The target was a bacterial RidA family protein: MSQAVRIGRQVYLSGQVALDERGEKVGPGDAEAQVRQIFRNIERLLEQAGAGLEDVALLTCYLTDAAHFPAYSAVKKEIFPGEAPAGTTVIVAGLLDPHFLLEVEVVASLD

The starting nanobody, numbered sequentially along its chain, was: DVQLQASGGGSVQAGGSLRLSCVASQNISNFFALGWYRQVPGSQRERVALISGTWINYAGSVEGRFTISRDNAKNSIYLQMNNLKPEDSAVYYCRARSSGSYWGQGTQVTVSS

Co-folded model of the target and the binder:
Amino acid sequence: MSQAVRIGRQVYLSGQVALDERGEKVGPGDAEAQVRQIFRNIERLLEQAGAGLEDVALLTCYLTDAAHFPAYSAVKKEIFPGEAPAGTTVIVAGLLDPHFLLEVEVVASLD
Amino acid sequence: DVQLQASGGGSVQAGGSLRLSCVASQNISNFFALGWYRQVPGSQRERVALISGTWINYAGSVEGRFTISRDNAKNSIYLQMNNLKPEDSAVYYCRARSSGSYWGQGTQVTVSS
Repeated sequence: MSQAVRIGRQVYLSGQVALDERGEKVGPGDAEAQVRQIFRNIERLLEQAGAGLEDVALLTCYLTDAAHFPAYSAVKKEIFPGEAPAGTTVIVAGLLDPHFLLEVEVVASLD
Repeated sequence: DVQLQASGGGSVQAGGSLRLSCVASQNISNFFALGWYRQVPGSQRERVALISGTWINYAGSVEGRFTISRDNAKNSIYLQMNNLKPEDSAVYYCRARSSGSYWGQGTQVTVSS
């Protein structure tokens, strides 16, 4: 399964979870650590596709519990201060692996 | 309506330094990303440096030589360019990103051997 797909000027990332570049799970029970790893994964995948964080158009965040939102919001504000990209945040019944507290999906545009 | 005005370009010998400035018409804290790009005629514009919040990124070809910074009080973004090489010659553009993407007019940098 592709982690990133570029079609013309748009880049679509598969939903990112807190796995590091070696595929190891990061931050058990630690929402902030998981969010930071997720955004490092997003940055890396965007760069591989010829884009960057400056090109993010839409962030969709899937939380397993509302209690994790403050961590997501704080790290997102650290990366995207001011008028941030468009975003959706929802609470879901669960993710496929219960280790992951959240998942983030990204659409970016090179223009 | 957002306007960006880049300046500080010029001619310099290899090994020299230049400092580019970009003044925004709005408070730069309103933008989630601020960056510098460069373009050589006939080539695509390439990103040189980026600030996104506290995350900073450089093109590999300039890492260790260029430093991006900001001064919110002056609504300004800077690019300190040290140890300049002839391949750094280009028109440099600043960019600010929010819901839209805004570009400066660019400033020419010419590095002679």

All structures and binding changes described here were computed, not measured.

The first design introduced p.Asn30Arg into CDR1 of the starting binder, which had no reliable pose from which to read contacts. With this replacement applied, predicted binding went up sharply. Arg30 lay against target Glu83, forming a salt bridge and a hydrogen bond between backbones. Its long, positive side chain probably helped anchor the binder on this acidic loop. This design became the running best.

Next came p.Ser99Arg in CDR3, where serine had only grazed target Glu83. The replacement was expected to strengthen the complex and was kept. Arg99 formed its own salt bridge to Glu83, a plausible source of the gain at this stage, although binder Trp55 lost its packing against target Leu53.

In CDR2, p.Asn57Lys replaced an asparagine that had brushed target helix residues Glu43 and Glu47. In predicted binding, the variant was essentially unchanged, and it was set aside. Lys57 formed salt bridges to both glutamates, but binder Ser52 and Gly53 lost their hydrogen bonds to target Ile79, and Ser52 stopped packing against target Leu53. The gains and losses may have cancelled.

The design p.Gly53Ser+p.Asn57Phe changed the same asparagine along with a glycine whose backbone bonded to that of target Ile79. Against the target, this form was predicted to perform on a par with the running best, which stayed in place. Phe57 rested on target Glu47, while Ser53 lacked the Ile79 bond and merely skimmed target Pro81. Binder Arg47 exchanged its salt bridge with Glu47 for contacts with target Ala51, suggesting a rearrangement without net benefit.

The replacement p.Phe32Val removed a CDR1 ring that had nestled among target Glu54, Phe80, Pro81, Ala84 and Pro85.

Wait, the figures must follow each design, so the full text with figures in place runs as follows from the first design's figure.

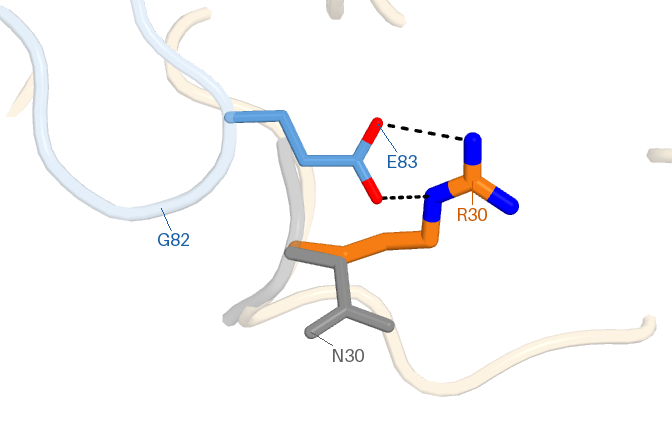
Binder p.Asn30Arg near target Gly82 and Glu83, with the old side chain gray, the new one orange and target residues blue. Only one of the repeated predictions is pictured each time, with dashes for its possible hydrogen bonds; the discussion ignores those that don't recur across predictions.



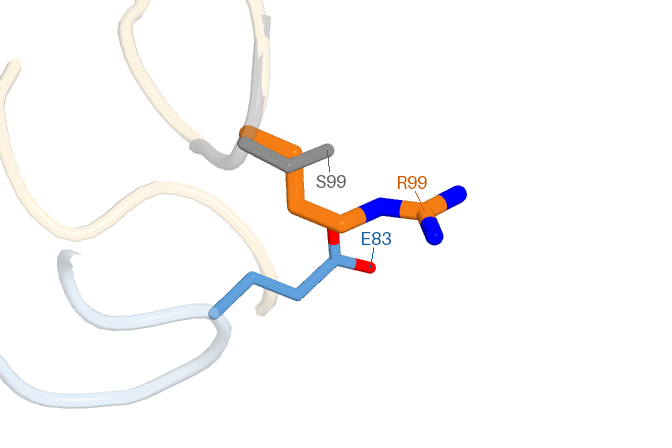
Binder p.Ser99Arg beside target Glu83.



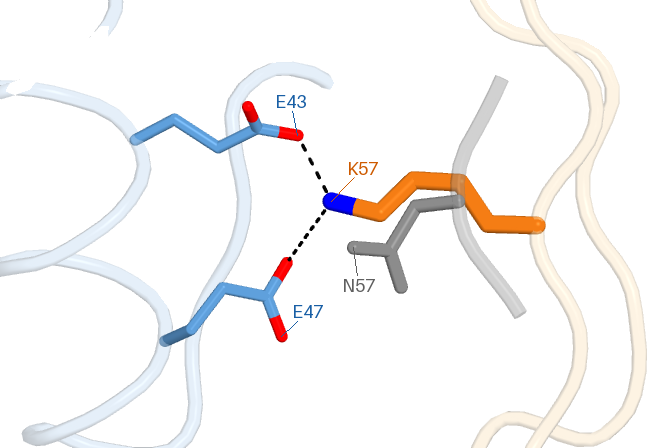
Binder p.Asn57Lys with target Glu43 and Glu47.



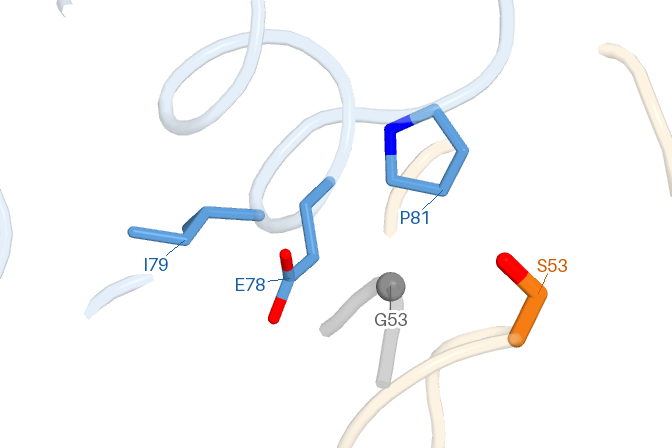
Binder p.Gly53Ser with target Glu78, Ile79 and Pro81.

When p.Phe32Val was applied, computed binding went down steeply, and phenylalanine was retained. The variant could not be placed reliably on the target. Valine was probably too short to cover the largely nonpolar patch that the ring had occupied.

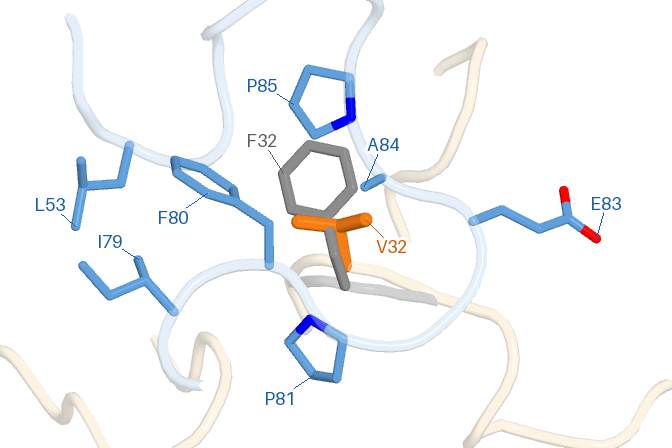
Binder p.Phe32Val, laid onto the earlier design's pose, near target Phe80, Pro81, Ala84 and Pro85.

The design p.Arg95Tyr+p.Arg99Lys altered CDR3, where Arg95 had formed salt bridges with target Asp55 and Asp111, and Arg99 with target Glu83. The pair was expected to weaken the complex greatly and was dropped. No dependable pose emerged. Lysine preserves a positive charge and tyrosine does not, making position 95 the likelier cause, but this design did not separate them.

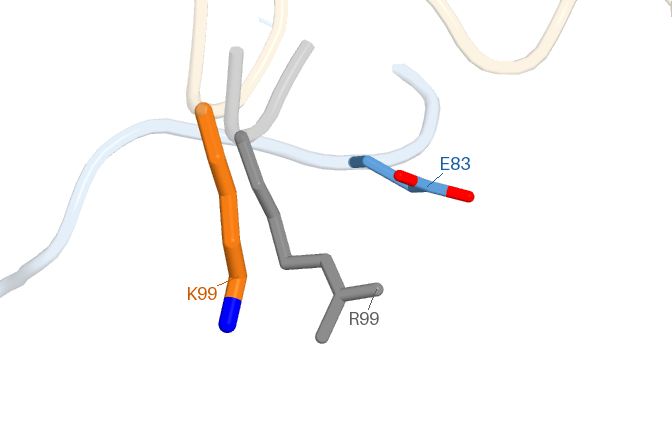
Binder p.Arg99Lys, laid onto the earlier design's pose, beside target Glu83.

In p.Ser52Ile+p.Asn57Lys, the old serine had touched target Leu53 and bonded to the backbone of target Ile79, while the asparagine had only brushed the helix glutamates. Predicted binding was improved, and both replacements were carried forward. Ile52 packed against target Leu53 and Glu54, and Lys57 paired with target Glu43. Binder Trp55 took over from Thr54 in packing against target Glu78. Since Lys57 alone had been neutral, the gain probably came from the larger nonpolar surface of isoleucine, alone or together with the lysine.

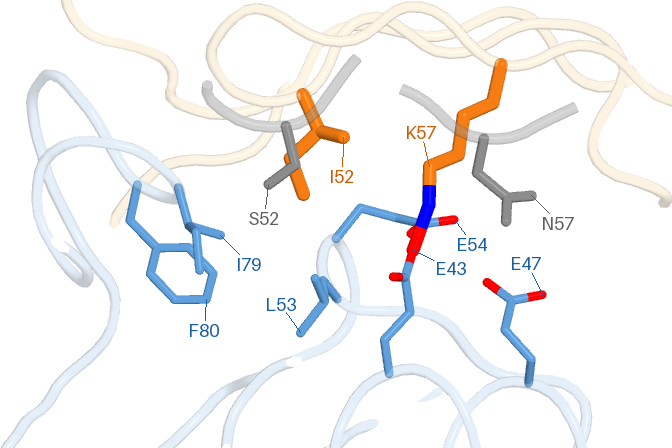
Binder p.Ser52Ile+p.Asn57Lys with target Glu43, Glu47, Leu53 and Glu54.

The replacement p.Ser98Gly removed a CDR3 side chain at a position resting against target Glu83. This form was modelled to perform better against the target and became the running best. Gly98 hardly touched Glu83, but the backbone of binder Arg99 gained a hydrogen bond to it. Glycine's flexibility may have let the loop settle into that bond.

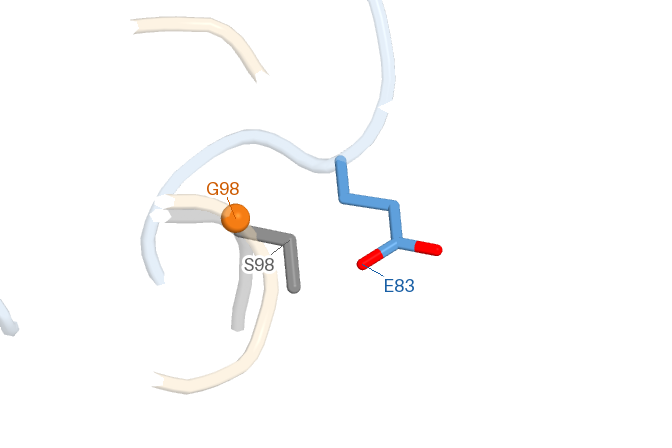
Binder p.Ser98Gly beside target Glu83.

In CDR2, p.Thr54Gly replaced a threonine that by now made only glancing contact with target Glu78. With it applied, predicted binding stayed about flat, and threonine was kept. Gly54 made the same faint contact, suggesting that this side chain contributed little.

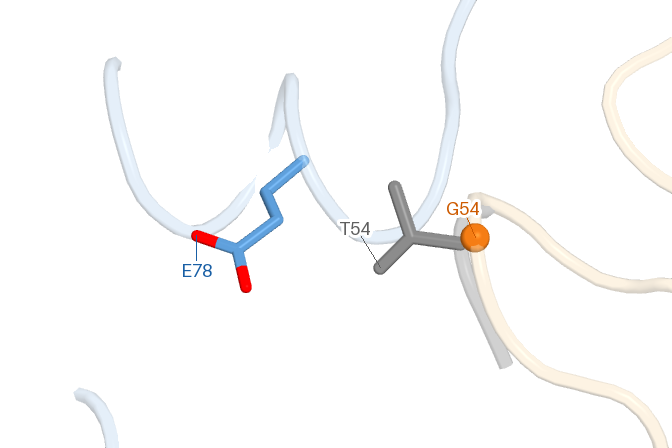
Binder p.Thr54Gly beside target Glu78.

The design p.Phe32Ile exchanged the ring seated against target Glu54, Phe80, Pro81, Ala84 and Pro85 for a branched side chain. It was expected to weaken the complex markedly and was discarded. Ile32 still met Phe80 but otherwise shifted to target Gly82 and Glu83, and binder Arg97 lost its bond to the backbone of target Val56. Hydrophobicity alone apparently could not substitute for a broad, flat ring.

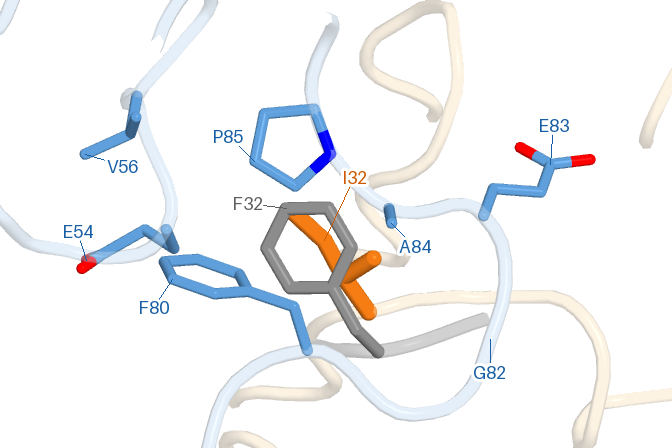
Binder p.Phe32Ile with target Glu54, Phe80, Gly82 and Glu83.

The pair p.Arg30Phe+p.Arg99Lys changed the arginines engaging target Glu83, both through packing and backbone hydrogen bonds, and Arg30 also through a salt bridge. In computed binding, the variant was severely impaired, and it was not adopted. Lys99 formed a salt bridge with Glu83, but Phe30 scarcely reached it. Loss of the Arg30 anchor was the likelier explanation, although neither replacement was tested alone.

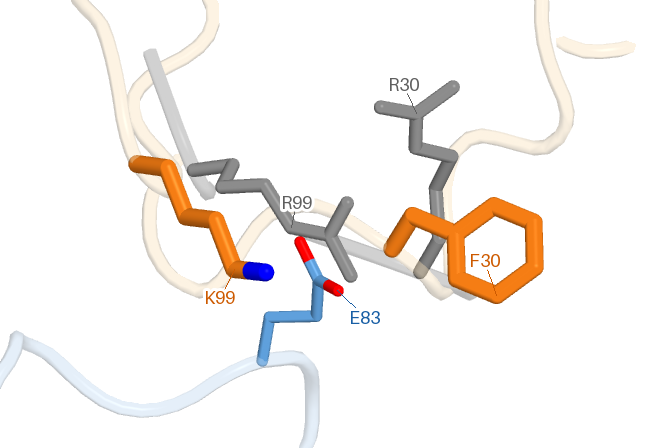
Binder p.Arg30Phe+p.Arg99Lys around target Glu83.

The replacement p.Arg99Ser restored the starting residue where arginine now held target Glu83 by packing and a backbone hydrogen bond. This form was predicted to perform about as well as the running best, so Arg99 stayed. Ser99 kept both contacts and added another hydrogen bond to Glu83. The charge that had seemed useful earlier appeared dispensable, perhaps because the backbone now did the work.

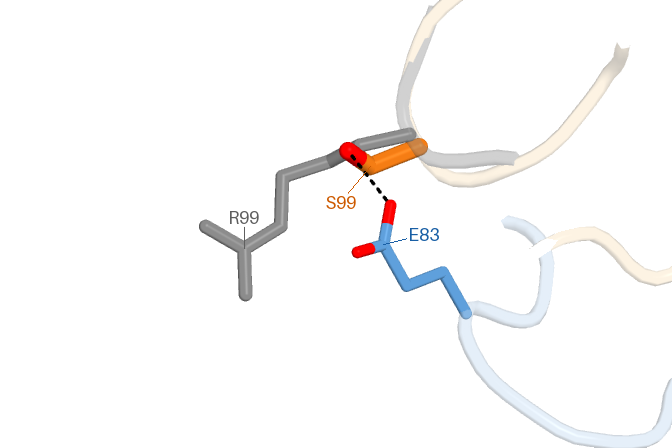
Binder p.Arg99Ser beside target Glu83.

With p.Phe32Met, a flexible side chain replaced the ring lying on target Glu54 and the loop from Phe80 to Pro85. Once it was applied, modelled binding fell sharply, and the running best stood. Met32 preserved much of the packing but traded target Pro81 for Glu83, while binder Ile52 gained contact with target Phe80. These contacts did not readily explain so large a loss, though the ring's rigidity and fit against proline may have mattered.

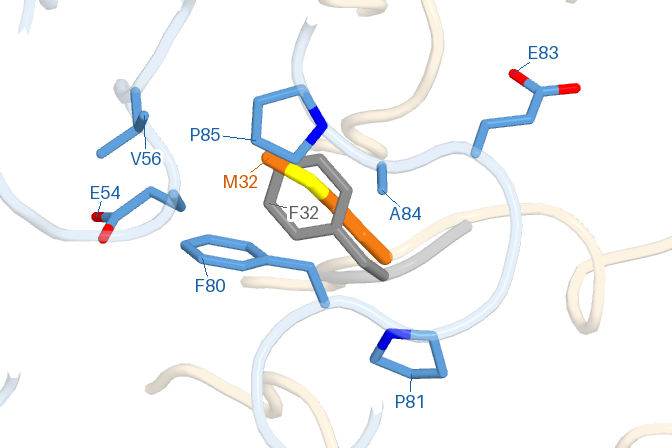
Binder p.Phe32Met with target Glu54, Phe80, Pro81, Ala84 and Pro85.

The design p.Arg95Gln changed the CDR3 arginine that formed a salt bridge with target Asp55. It was expected to weaken the complex greatly and was rejected. Gln95 found no lasting contact. Binder Arg97 paired with Asp55 instead but lost its bond to target Val56, and binder Phe32 lost its packing on target Ala84. A positive charge at position 95 probably both satisfied Asp55 and freed Arg97 to engage the target backbone.

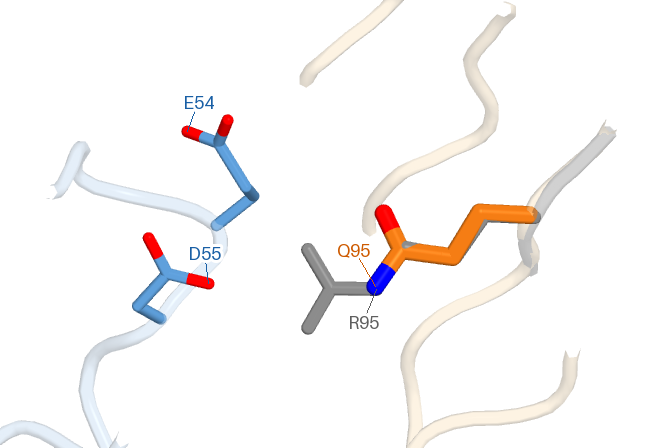
Binder p.Arg95Gln with target Glu54 and Asp55.

The replacement p.Gly98Tyr placed a ring where glycine had just skimmed target Glu83. Predicted binding was strongly impaired, and glycine was retained. Tyr98 packed against Glu83 and hydrogen-bonded to it, but binder Arg30 lost its packing there and binder Arg99 its backbone bond. The bulky side chain seemed to displace more valuable contacts than it supplied.

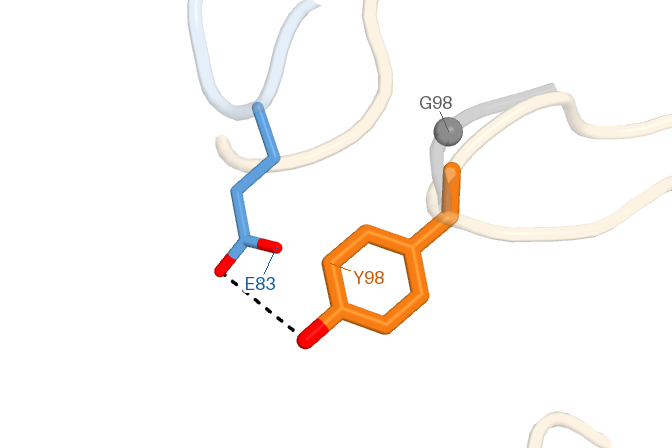
Binder p.Gly98Tyr beside target Glu83.

In CDR2, p.Gly53Phe replaced a glycine in light contact with target Glu78, Ile79 and Pro81. Against the target, this form was predicted to perform far worse than the running best and was not kept. Phe53 pressed against Glu78 and Ile79, while binder Trp55 lost its packing on Ile79. A new bond from binder Ser101 to the backbone of target Asp111 did not compensate. Since serine had been tolerated here in a paired design, the ring's bulk was the probable problem.

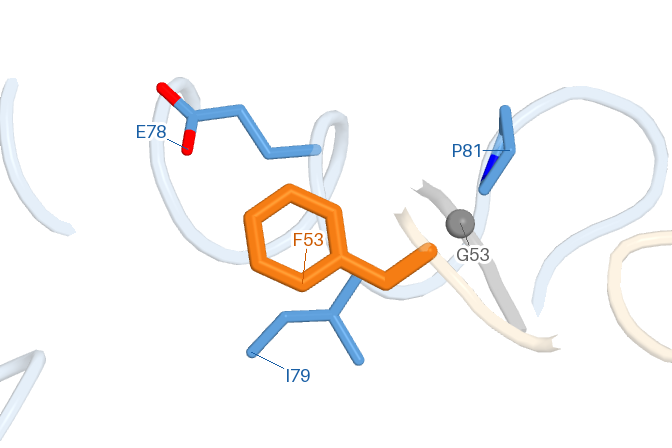
Binder p.Gly53Phe with target Glu78, Ile79 and Pro81.

The best design overall carried p.Asn30Arg+p.Ser52Ile+p.Asn57Lys+p.Ser98Gly+p.Ser99Arg. It had a confidently modelled interface and far better predicted binding than the start. Its sequence was: DVQLQASGGGSVQAGGSLRLSCVASQNISRFFALGWYRQVPGSQRERVALIIGTWIKYAGSVEGRFTISRDNAKNSIYLQMNNLKPEDSAVYYCRARGRGSYWGQGTQVTVSS

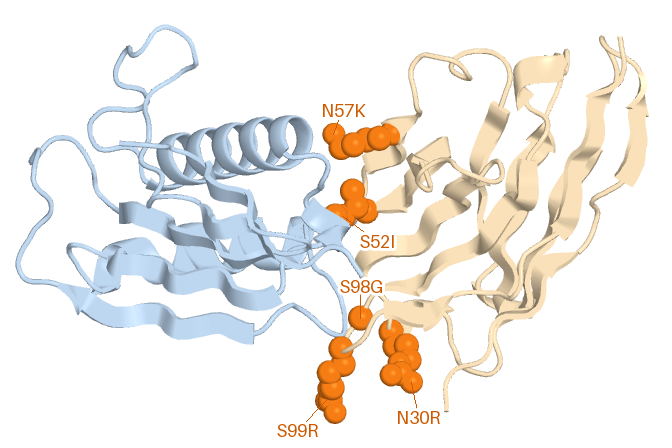
The final complex, with the target pale blue, the binder pale orange and side chains differing from the start as orange spheres.

The predictions favored a binder that met this acidic surface with well-placed positive charges around an aromatic anchor. The key binder positions were Arg30, paired with target Glu83; Arg95, paired with target Asp55; and Phe32, seated on the target's Phe80 to Pro85 loop. Nonpolar Ile52 against target Leu53 helped in combination with Lys57 near target Glu43, and glycine was preferred at binder position 98. Late in the series, position 99 accepted arginine or serine, and position 54 threonine or glycine. The predictions argued against aliphatic substitutes at position 32, loss of charge at 95 and probably at 30, and bulky rings at 53 or 98, where new contacts came at the expense of neighboring ones.